# VH and VL contacts on the strand, helix and loop face of a VirB7 lipoprotein

The target was a putative VirB7 lipoprotein of a type IV secretion system from Sphingobacteriaceae. The site was chemically mixed. Its strands carried charged Glu36, Lys37 and Lys51 beside nonpolar Leu49. A neighboring loop and helix offered Met40, Phe43, Gln44 and Tyr45, and a second loop held Asp87, two glycines and Pro90. A binder here had to cover greasy and aromatic surface without stranding the charges around it.

Target sequence: MKKIVVLALFVAAVSGCSSMKNAEKTGTLTASGTIEKLGMTTFQYGTHLLKADNKTYALKSETINLDTYVDKKVTIKGKKVAGYPVDGGPELVDVTSVKL

The binder was an antibody Fv, numbered sequentially along each chain.

Starting VH and VL: VH: QVQLVQSGAEVKKPGSSVKVSCKAFGGSVSKLSISWVRQAPGQGLEWMGRIISLLGARNYAQKFQGRVTLIADKSTNTAYMELSSLRSEDTAVYYCAGGPVLASDDYTAIWGQGTMVTVSS VL: DIQMTQSPSSLSASVGDRVTITCRASQGIGNMLAWYQQKPEKAPKSLIYAADKLQSGVPSRFSGSGSGTDFTLTISSLQPEDFATYYCQQDMIPPFTFGGGTKVEIK

Here is the predicted structure of the unmutated complex.
């Protein structure tokens, strides 16, 4: 059974005091997990995966070299890519920062 | 290394369905990208669809959309292709082909031996 | 859908000849092209992936080249066991279409 991860709400107003209030309304995502590299046959789903506890995200970035984080547990920030999920696949995130 | 072994030949009547199995050995079907390709007698290769269990993704060629269902069953380590509303032009050899989803090392595509499906009145 | 056009559809050559098969995509596919060999009544066998990378266990007389829309499979010195039909396939965007095939006959 594929685990369905409820996307964590990252709206600061919902969290009450410690979250970015308006960032979540623009499709910004923060998530933690282990980075894995995707093969060529999955090109439409970006270049890497973030394997979180209950959800998998597809990742791409023109500014961050995600290869340097393969097999490492990280926290990423980025923007959701419009038109995803496709064909039942994962959400795609355009990663703008990575923190170990 | 991974091997893919398919179910045996089938003879079907028009309007029925067929379910072809593709069992993986030496690797997990859930970590493979499994494509289904058919070849009518004397014809070339025709891509039908693909399932990637790790991503929860399925892609189908438009001509098969609505008639083909792709399944991967982790508990039996077997992928299935079900084709419904069979017609005589569906007579073909059906292949499964698998490749790794993750780009760990070298990419290797492995083909099953093929399953002949004959649709006749 | 991306159309894949192979040329020639068939050819005849002698053992030792250099054989060249071409494949053209109707739009750019980068290097996301594979080559397959199929002998009569057998499943296809992977030869080349990523346009120019040789699959493990494939003899070095096989090579691939090209990017974008124009691709070539070359057999540098044809052997009797190379009698087969060869197919290209783009694997960039579904549907992952095949070329029409090239049948290579040994004289």
């Amino acid at each position: 059974m594929k685990k369905i991860v409820v996307l964590a709400l990252f709206v600061a107003a919902v969290s009450g005091c410690s979250s970015m209030k308006n960032a979540e309304k623009t499709g910004t995502l923060t998530a933690s997990g282990t980075i894995e590299k995707l093969g060529m046959t999955t090109f439409q789903y970006g270049t890497h995966l973030l394997k979180a506890d209950n959800k998998t995200y597809a990742l791409k970035s023109e500014t961050i070299n995600l290869d340097t984080y393969v097999d490492k547990k990280v926290t990423i920030k980025g923007k959701k890519v419009a038109g995803y999920p496709v064909d039942g696949g994962p959400e795609l995130v355009d990663v703008t920062s990575v923190k170990l | 290394q991974v091997q893919l072994v398919q179910s045996g030949a089938e003879v079907k009547k028009p309007g029925s369905s067929v379910k072809v199995s593709c069992k993986a050995f030496g690797g997990s079907v859930s970590k493979l990208s499994i494509s289904w390709v058919r070849q009518a007698p004397g014809q070339g290769l025709e891509w039908m669809g693909r399932i990637i269990s790790l991503l929860g993704a399925r892609n189908y060629a438009q001509k098969f959309q609505g008639r083909v269902t792709l399944i991967a069953d982790k508990s039996t380590n077997t992928a299935y292709m079900e084709l419904s509303s069979l017609r005589s032009e569906d007579t073909a050899v059906y292949y499964c082909a698998g490749g790794p989803v993750l780009a760990s090392d070298d990419y290797t595509a492995i083909w099953g031996q093929g399953t002949m499906v004959t649709v006749s009145s | 859908d991306i159309q894949m056009t192979q040329s020639p559809s068939s050819l005849s050559a002698s053992v030792g000849d250099r054989v060249t098969i071409t494949c053209r995509a109707s739009q750019g596919i980068g290097n996301m092209l594979a080559w397959y060999q199929q002998k009569p009544e057998k499943a296809p066998k992977s030869l080349i992936y990523a346009a120019d990378k040789l699959q493990s266990g494939v003899p070095s007389r096989f090579s691939g080249s090209g990017s974008g829309t124009d691709f070539t499979l070359t057999i540098s010195s044809l052997q009797p066991e190379d009698f087969a039909t060869y197919y290209c396939q783009q694997d960039m965007i579904p549907p992952f279409t095949f070329g029409g095939g090239t049948k290579v006959e040994i004289k």

In the starting model, CDR-H2 lay over Tyr45, Leu49 and the Asp87 loop, CDR-H3 ran along Glu36 to Thr41, and VL faced Met40, Phe43 and Gln44. All structures and all binding outcomes described here were computed, the latter from a model's scoring of each predicted interface; nothing was measured, and whether any of these designs binds is unknown.

## VL CDRs and the CDR-H2 turn

The first variant carried M92V in CDR-L3 of VL. Met92 had rested against the target's Phe43. Predicted affinity was essentially unchanged, and the starting design remained the running best. Val92 kept the contact with Phe43, which suggests that a shorter nonpolar side chain was enough to meet the ring.

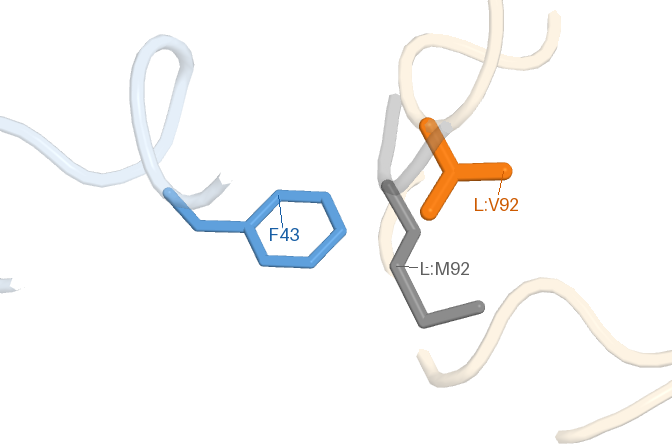
Close-up of M92V in VL, with the old side chain in gray, the new one in orange and the target's Phe43 in blue. Throughout, dashed lines are the polar contacts of just the one model drawn; some don't hold up in repeat predictions, and the text doesn't count them.

Another variant combined G56A in CDR-H2 of VH with N31I in CDR-L1 of VL. Gly56 had only grazed the target's Asp87, Gly88 and Gly89, and Asn31 had touched Met40 lightly. By the model, this pair was about as likely to bind as the running best, which was retained. Ala56 made the same slight contacts as glycine. Ile31 settled more firmly against Met40, as a nonpolar side chain might, but the neighboring VL Met32 lost Phe43, so gain and loss may have offset each other.

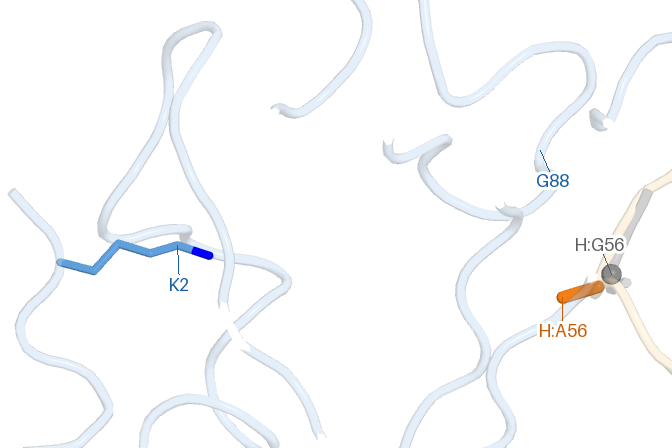
Close-up of G56A in VH, with the target's Lys2 and Gly88.

G56I was then paired with Y107Q, both in VH. Gly56 still skimmed the Asp87 loop, while Tyr107 in CDR-H3 lay against Thr41. The result was computed to be neither favorable nor unfavorable, and the running best stood. Ile56 formed a backbone-to-backbone hydrogen bond with Gly89, but Gln107 made only slight contact with Gly39 and Met40. Contacts from VH Leu55 to Thr42, VH Arg58 to Asp87 and VL Met92 to Phe43 disappeared. The new backbone bond may have compensated for some of these losses.

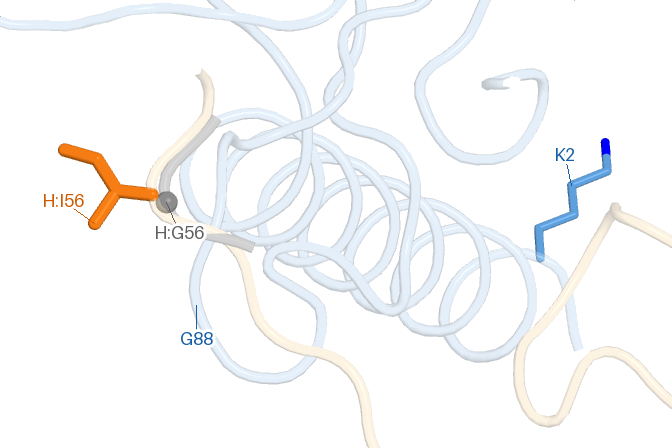
Close-up of G56I in VH, with the target's Lys2 and Gly88.

## CDR-H2 and CDR-H3 over the strands

The variant with L55Y and Y107F changed two VH loops at once. Leu55 had been buried against the target's Thr42, Tyr45, Leu49 and Pro90, and Tyr107 against Thr41. Predicted affinity decreased sharply, and neither mutation was kept. The model no longer placed the binder reliably, so there were no new contacts to interpret. A larger, more polar side chain at 55 may have fitted its nonpolar surroundings poorly, but the pairing leaves the cause open.

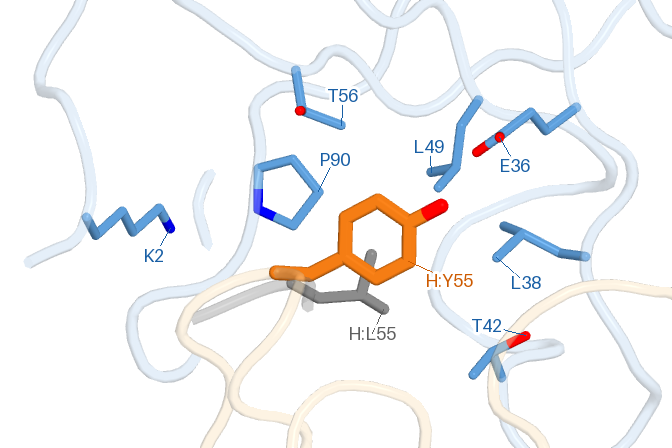
Close-up of L55Y in VH, laid onto the earlier design's pose, with target residues including Thr42, Leu49 and Pro90.

A103L tested CDR-H3 of VH where it ran beside the target's Lys37. Ala103 had made a backbone-to-backbone hydrogen bond with Lys37 and lain against its side chain. The variant was computed to be on a par with the running best, which did not change. Leu103 preserved both interactions. Gly56 of VH gained a backbone bond with Gly89, while VH Leu55 lost Thr42 and VL Met92 lost Phe43. The main bond at 103 came from the backbone, which probably explains the tolerance for a larger side chain.

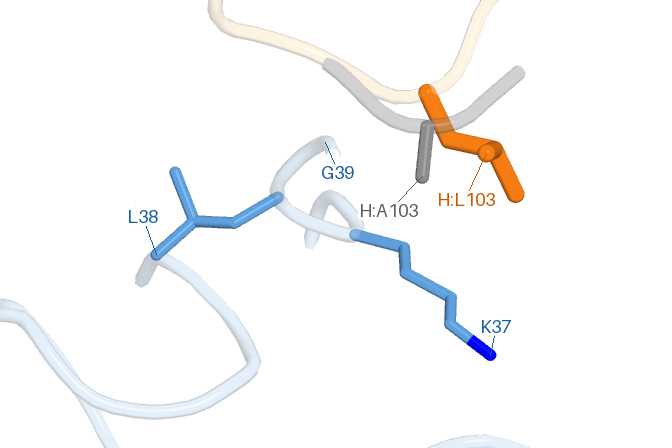
Close-up of A103L in VH, with the target's Lys37, Leu38 and Gly39.

A103S placed a small polar side chain at the same VH position, where alanine had paired with Lys37 through its backbone and touched its side chain. Again the model saw no real difference, and the running best was unchanged. Ser103 kept both contacts with Lys37, although VL Met92 moved off Phe43. As with leucine, the preserved backbone bond is the likeliest reason that the side chain mattered little.

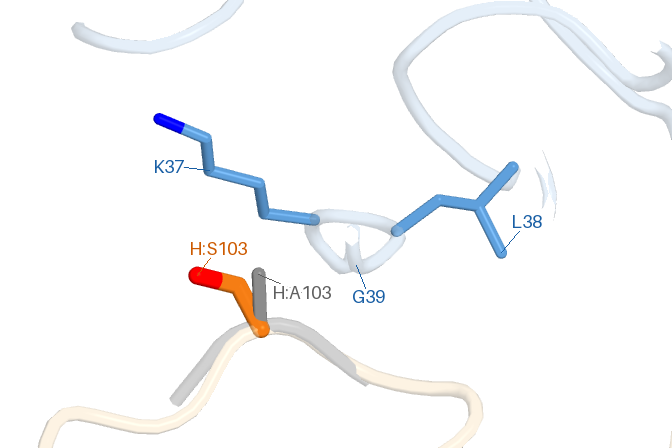
Close-up of A103S in VH, with the target's Lys37, Leu38 and Gly39.

One variant joined L55Y to G56R in CDR-H2 of VH. Leu55 had covered Thr42, Tyr45, Leu49 and Pro90 of the target, and Gly56 had lightly touched the Asp87 loop. It was much less likely to bind, by the model, and was set aside. No dependable placement emerged. Tyrosine at 55 and a long charged side chain at 56 both added bulk and polarity to a close-fitting loop; either or both could have been responsible.

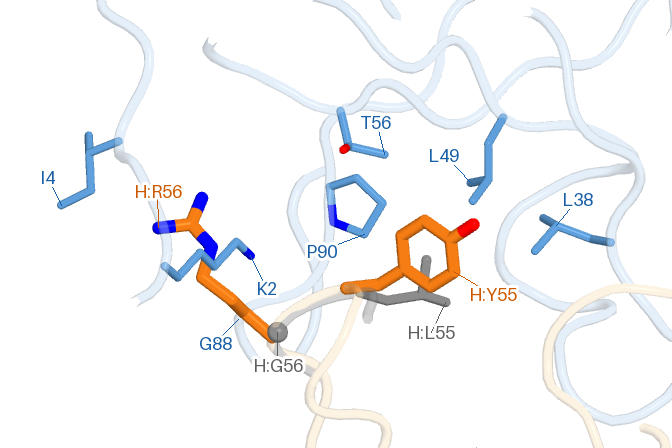
Close-up of L55Y and G56R in VH, laid onto the earlier design's pose, with target residues including Leu49, Gly88 and Pro90.

L102K, also in VH, altered CDR-H3 where Leu102 had lain against the target's Glu36. This single mutation was computed to be strongly unfavorable, and Leu102 stayed. The model gave no trustworthy pose. Lysine could in principle have paired with Glu36, so opposite charge alone was evidently not enough here. The likely cost was replacing a nonpolar side chain with a longer, charged one.

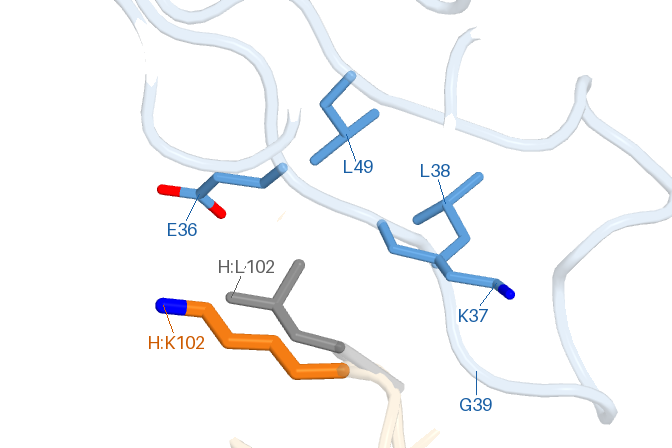
Close-up of L102K in VH, with target residues including Glu36, Lys37 and Leu49.

## CDR-H1 and CDR-L2

S33G removed the side chain of Ser33 in CDR-H1 of VH, which had made slight contact with the target's Thr41. The change left predicted affinity about where it was, and the running best was not replaced. Gly33 had no lasting contact with the target. So little had been touched there before that little was probably lost.

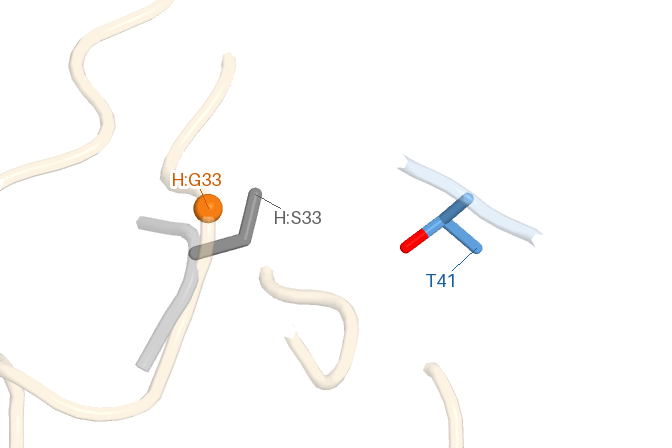
Close-up of S33G in VH, with the target's Thr41.

A50L enlarged a CDR-L2 side chain of VL that already rested on the target's Met40. By the model, the variant was no more and no less likely to bind than the running best, which was kept. Leu50 still covered Met40, and VH Tyr107 now reached that residue too, while VL Met92 lost Phe43. The added nonpolar surface may have been balanced by that loss.

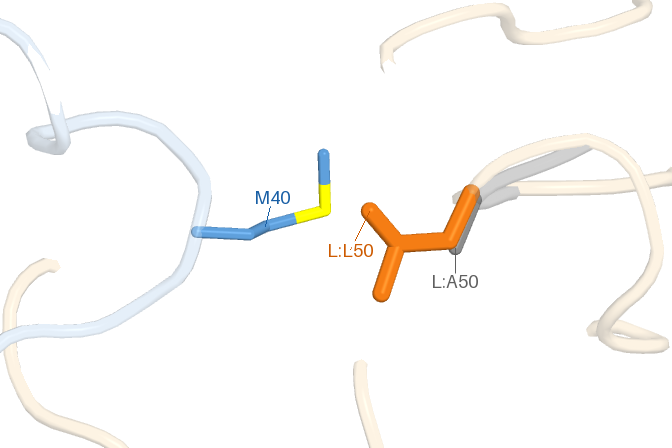
Close-up of A50L in VL, with the old binder laid onto the new pose and the target's Met40 shown.

## CDR-H2 against Tyr45 and the strands

A57V changed a small CDR-H2 side chain of VH that sat against the target's Tyr45. The mutation was computed to be favorable, and the variant became the running best. Val57 held the same contact, although VH Arg50 gave up its hydrogen bond to Gln44. The probable gain was extra nonpolar surface against the aromatic ring.

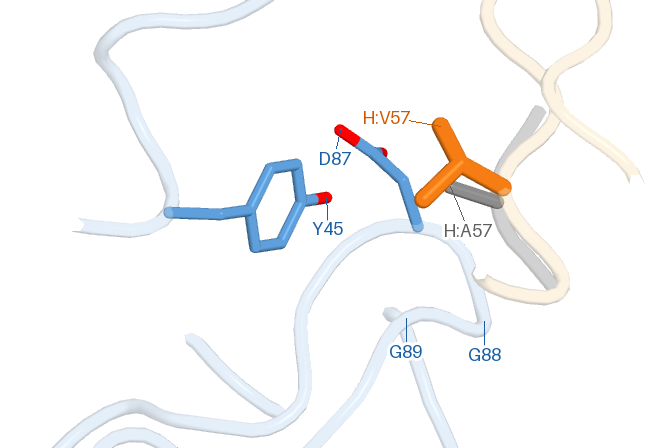
Close-up of A57V in VH, with the target's Tyr45, Asp87, Gly88 and Gly89.

G56A was tried alone on this new background, next to Val57. Gly56 of VH had again made only slight contact with the target's Asp87, Gly88 and Gly89. Predicted affinity decreased, and glycine was retained. Ala56 showed the same slight contacts, so the contacts do not explain the drop. The same mutation had looked neutral earlier, but there it came with N31I and beside Ala57.

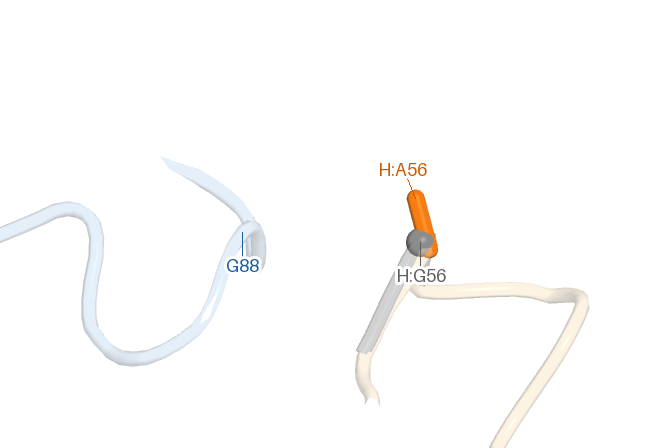
Close-up of G56A in VH, with the target's Gly88.

L54Y brought an aromatic side chain to CDR-H2 of VH, where Leu54 had only brushed the target's Leu49 and Lys51. Measured against the Val57 design, this variant was more likely to bind, by the model, and it became the running best. Tyr54 formed a hydrogen bond with Glu36 and lay against both Glu36 and Leu49, though VL Pro94 lost Gln44. Tyrosine plausibly suited this mixed patch because it offers a ring and a polar hydroxyl together.

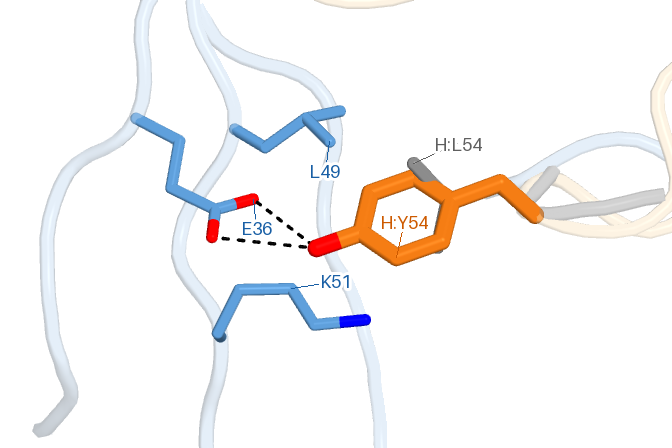
Close-up of L54Y in VH, with the target's Glu36, Leu49 and Lys51.

The variant with V57T and L102Y altered CDR-H2 and CDR-H3 of VH. Val57 had covered the target's Tyr45, and Leu102 had lain on Glu36. Together the mutations were computed to be strongly unfavorable, and both were dropped. The predicted placement was too uncertain to yield contacts. Threonine is more polar than valine, and tyrosine is bulkier than leucine; which change did the harm cannot be separated.

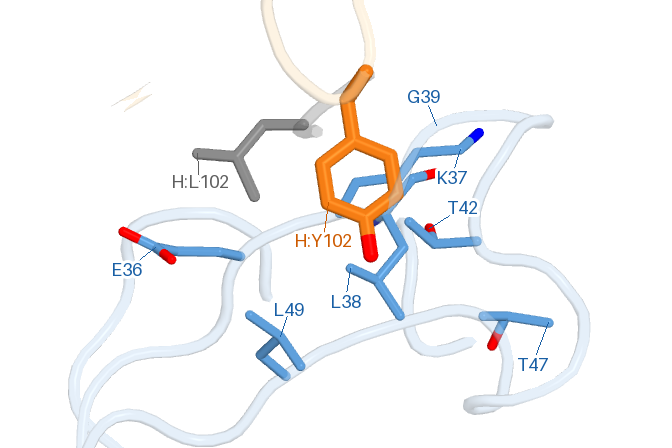
Close-up of L102Y in VH, laid onto the earlier design's pose, with target residues including Glu36, Lys37 and Leu49.

I52F enlarged a CDR-H2 side chain of VH that had just reached the target's Thr42. Predicted affinity fell far below that of the running best, which kept Ile52. Phe52 did contact Thr42, VH Leu55 gained Pro90 and VL Tyr49 gained Met40. Against this, Leu55 lost Thr42 and the backbone bond between VH Arg58 and Asp87 was gone. The larger ring may have displaced its neighbors, although the contacts only partly account for so large a drop.

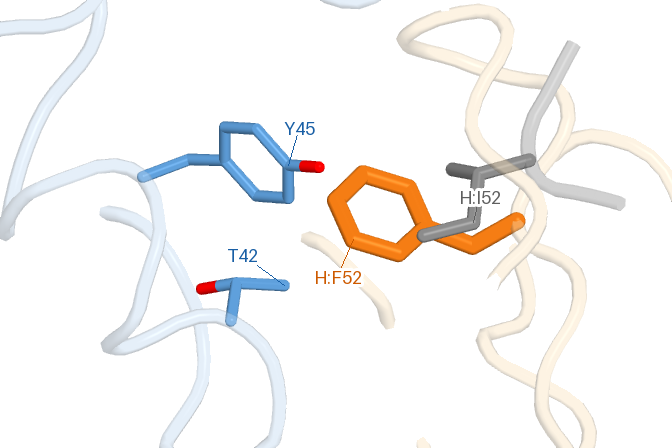
Close-up of I52F in VH, with the target's Thr42 and Tyr45.

## The Met40 and Phe43 surface

Y107D in CDR-H3 of VH was combined with Y49W in the VL framework. Tyr107 had lain against the target's Thr41, while Tyr49 had no lasting contact. This pair was computed to be favorable and became the running best. Asp107 now touched Met40, and Trp49 covered both Met40 and Phe43. VH Arg50 exchanged its bond to the Thr41 backbone for a hydrogen bond with Tyr45 and a salt bridge with Asp87, while VH Ile52 also met Tyr45. Contacts from VH Arg58 and Asn59 to Asp87 were lost. Tryptophan's broad nonpolar ring is a plausible contributor, but the two mutations were not tested apart.

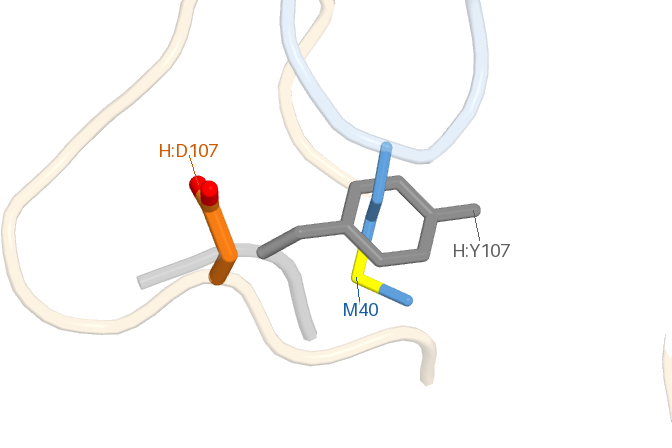
Close-up of Y107D in VH, with the old binder laid onto the new pose and the target's Met40 shown.

Y54H in VH was joined with P94F in CDR-L3 of VL. Tyr54 had bonded to the target's Glu36 and covered Glu36, Leu49 and Lys51, while Pro94 had rested on Asp87. The variant was much less likely to bind, by the model, and the running best was kept. His54 only skimmed the same three residues, and Phe94 lightly touched Val86. Arg50 lost both Tyr45 and Asp87, regaining the Thr41 backbone. Histidine's smaller ring may have covered the strands less well, but P94F could also have contributed.

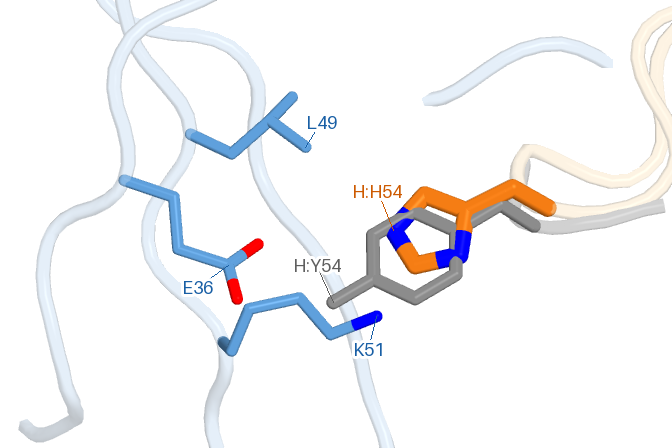
Close-up of Y54H in VH, with the target's Glu36, Leu49 and Lys51.

## What this surface wants from a binder

The overall best design carried A57V, L54Y and Y107D in VH and Y49W in VL, and its predicted affinity was far above that of the starting design.

Final VH and VL: VH: QVQLVQSGAEVKKPGSSVKVSCKAFGGSVSKLSISWVRQAPGQGLEWMGRIISYLGVRNYAQKFQGRVTLIADKSTNTAYMELSSLRSEDTAVYYCAGGPVLASDDDTAIWGQGTMVTVSS VL: DIQMTQSPSSLSASVGDRVTITCRASQGIGNMLAWYQQKPEKAPKSLIWAADKLQSGVPSRFSGSGSGTDFTLTISSLQPEDFATYYCQQDMIPPFTFGGGTKVEIK

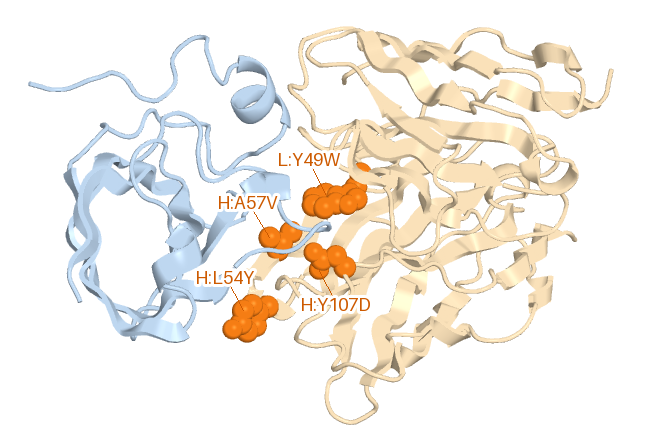
The whole final complex, with the target in pale blue, the binder in pale orange and the side chains that differ from the start as orange spheres.

The predictions favored a CDR-H2 that was nonpolar at its center and more versatile at its edge. Position 57 of VH called for a compact nonpolar side chain against Tyr45, with valine preferred to alanine. Position 54 favored tyrosine, which could meet Glu36, Leu49 and Lys51 together. Leu55 and Ile52 were best kept: phenylalanine at 52 was strongly unfavorable alone, while tyrosine at 55 failed only in pairs. Gly56 was also best left alone, since no replacement there brought a predicted gain. Arg50 served the final model well by reaching Tyr45 and Asp87.

In CDR-H3, Leu102 suited the surface by Glu36, where lysine was strongly unfavorable and tyrosine was tested only in a losing pair. Position 103 tolerated small or larger side chains as long as its backbone bond to Lys37 remained. Around Met40 and Phe43, Trp49 of VL with Asp107 of VH was the favored combination, though the credit remains shared. The contact between VL Met92 and Phe43 seemed dispensable, as several variants lost it without a predicted penalty.

The main things to avoid, on these predictions, are charge at VH 102 and added bulk at VH 52.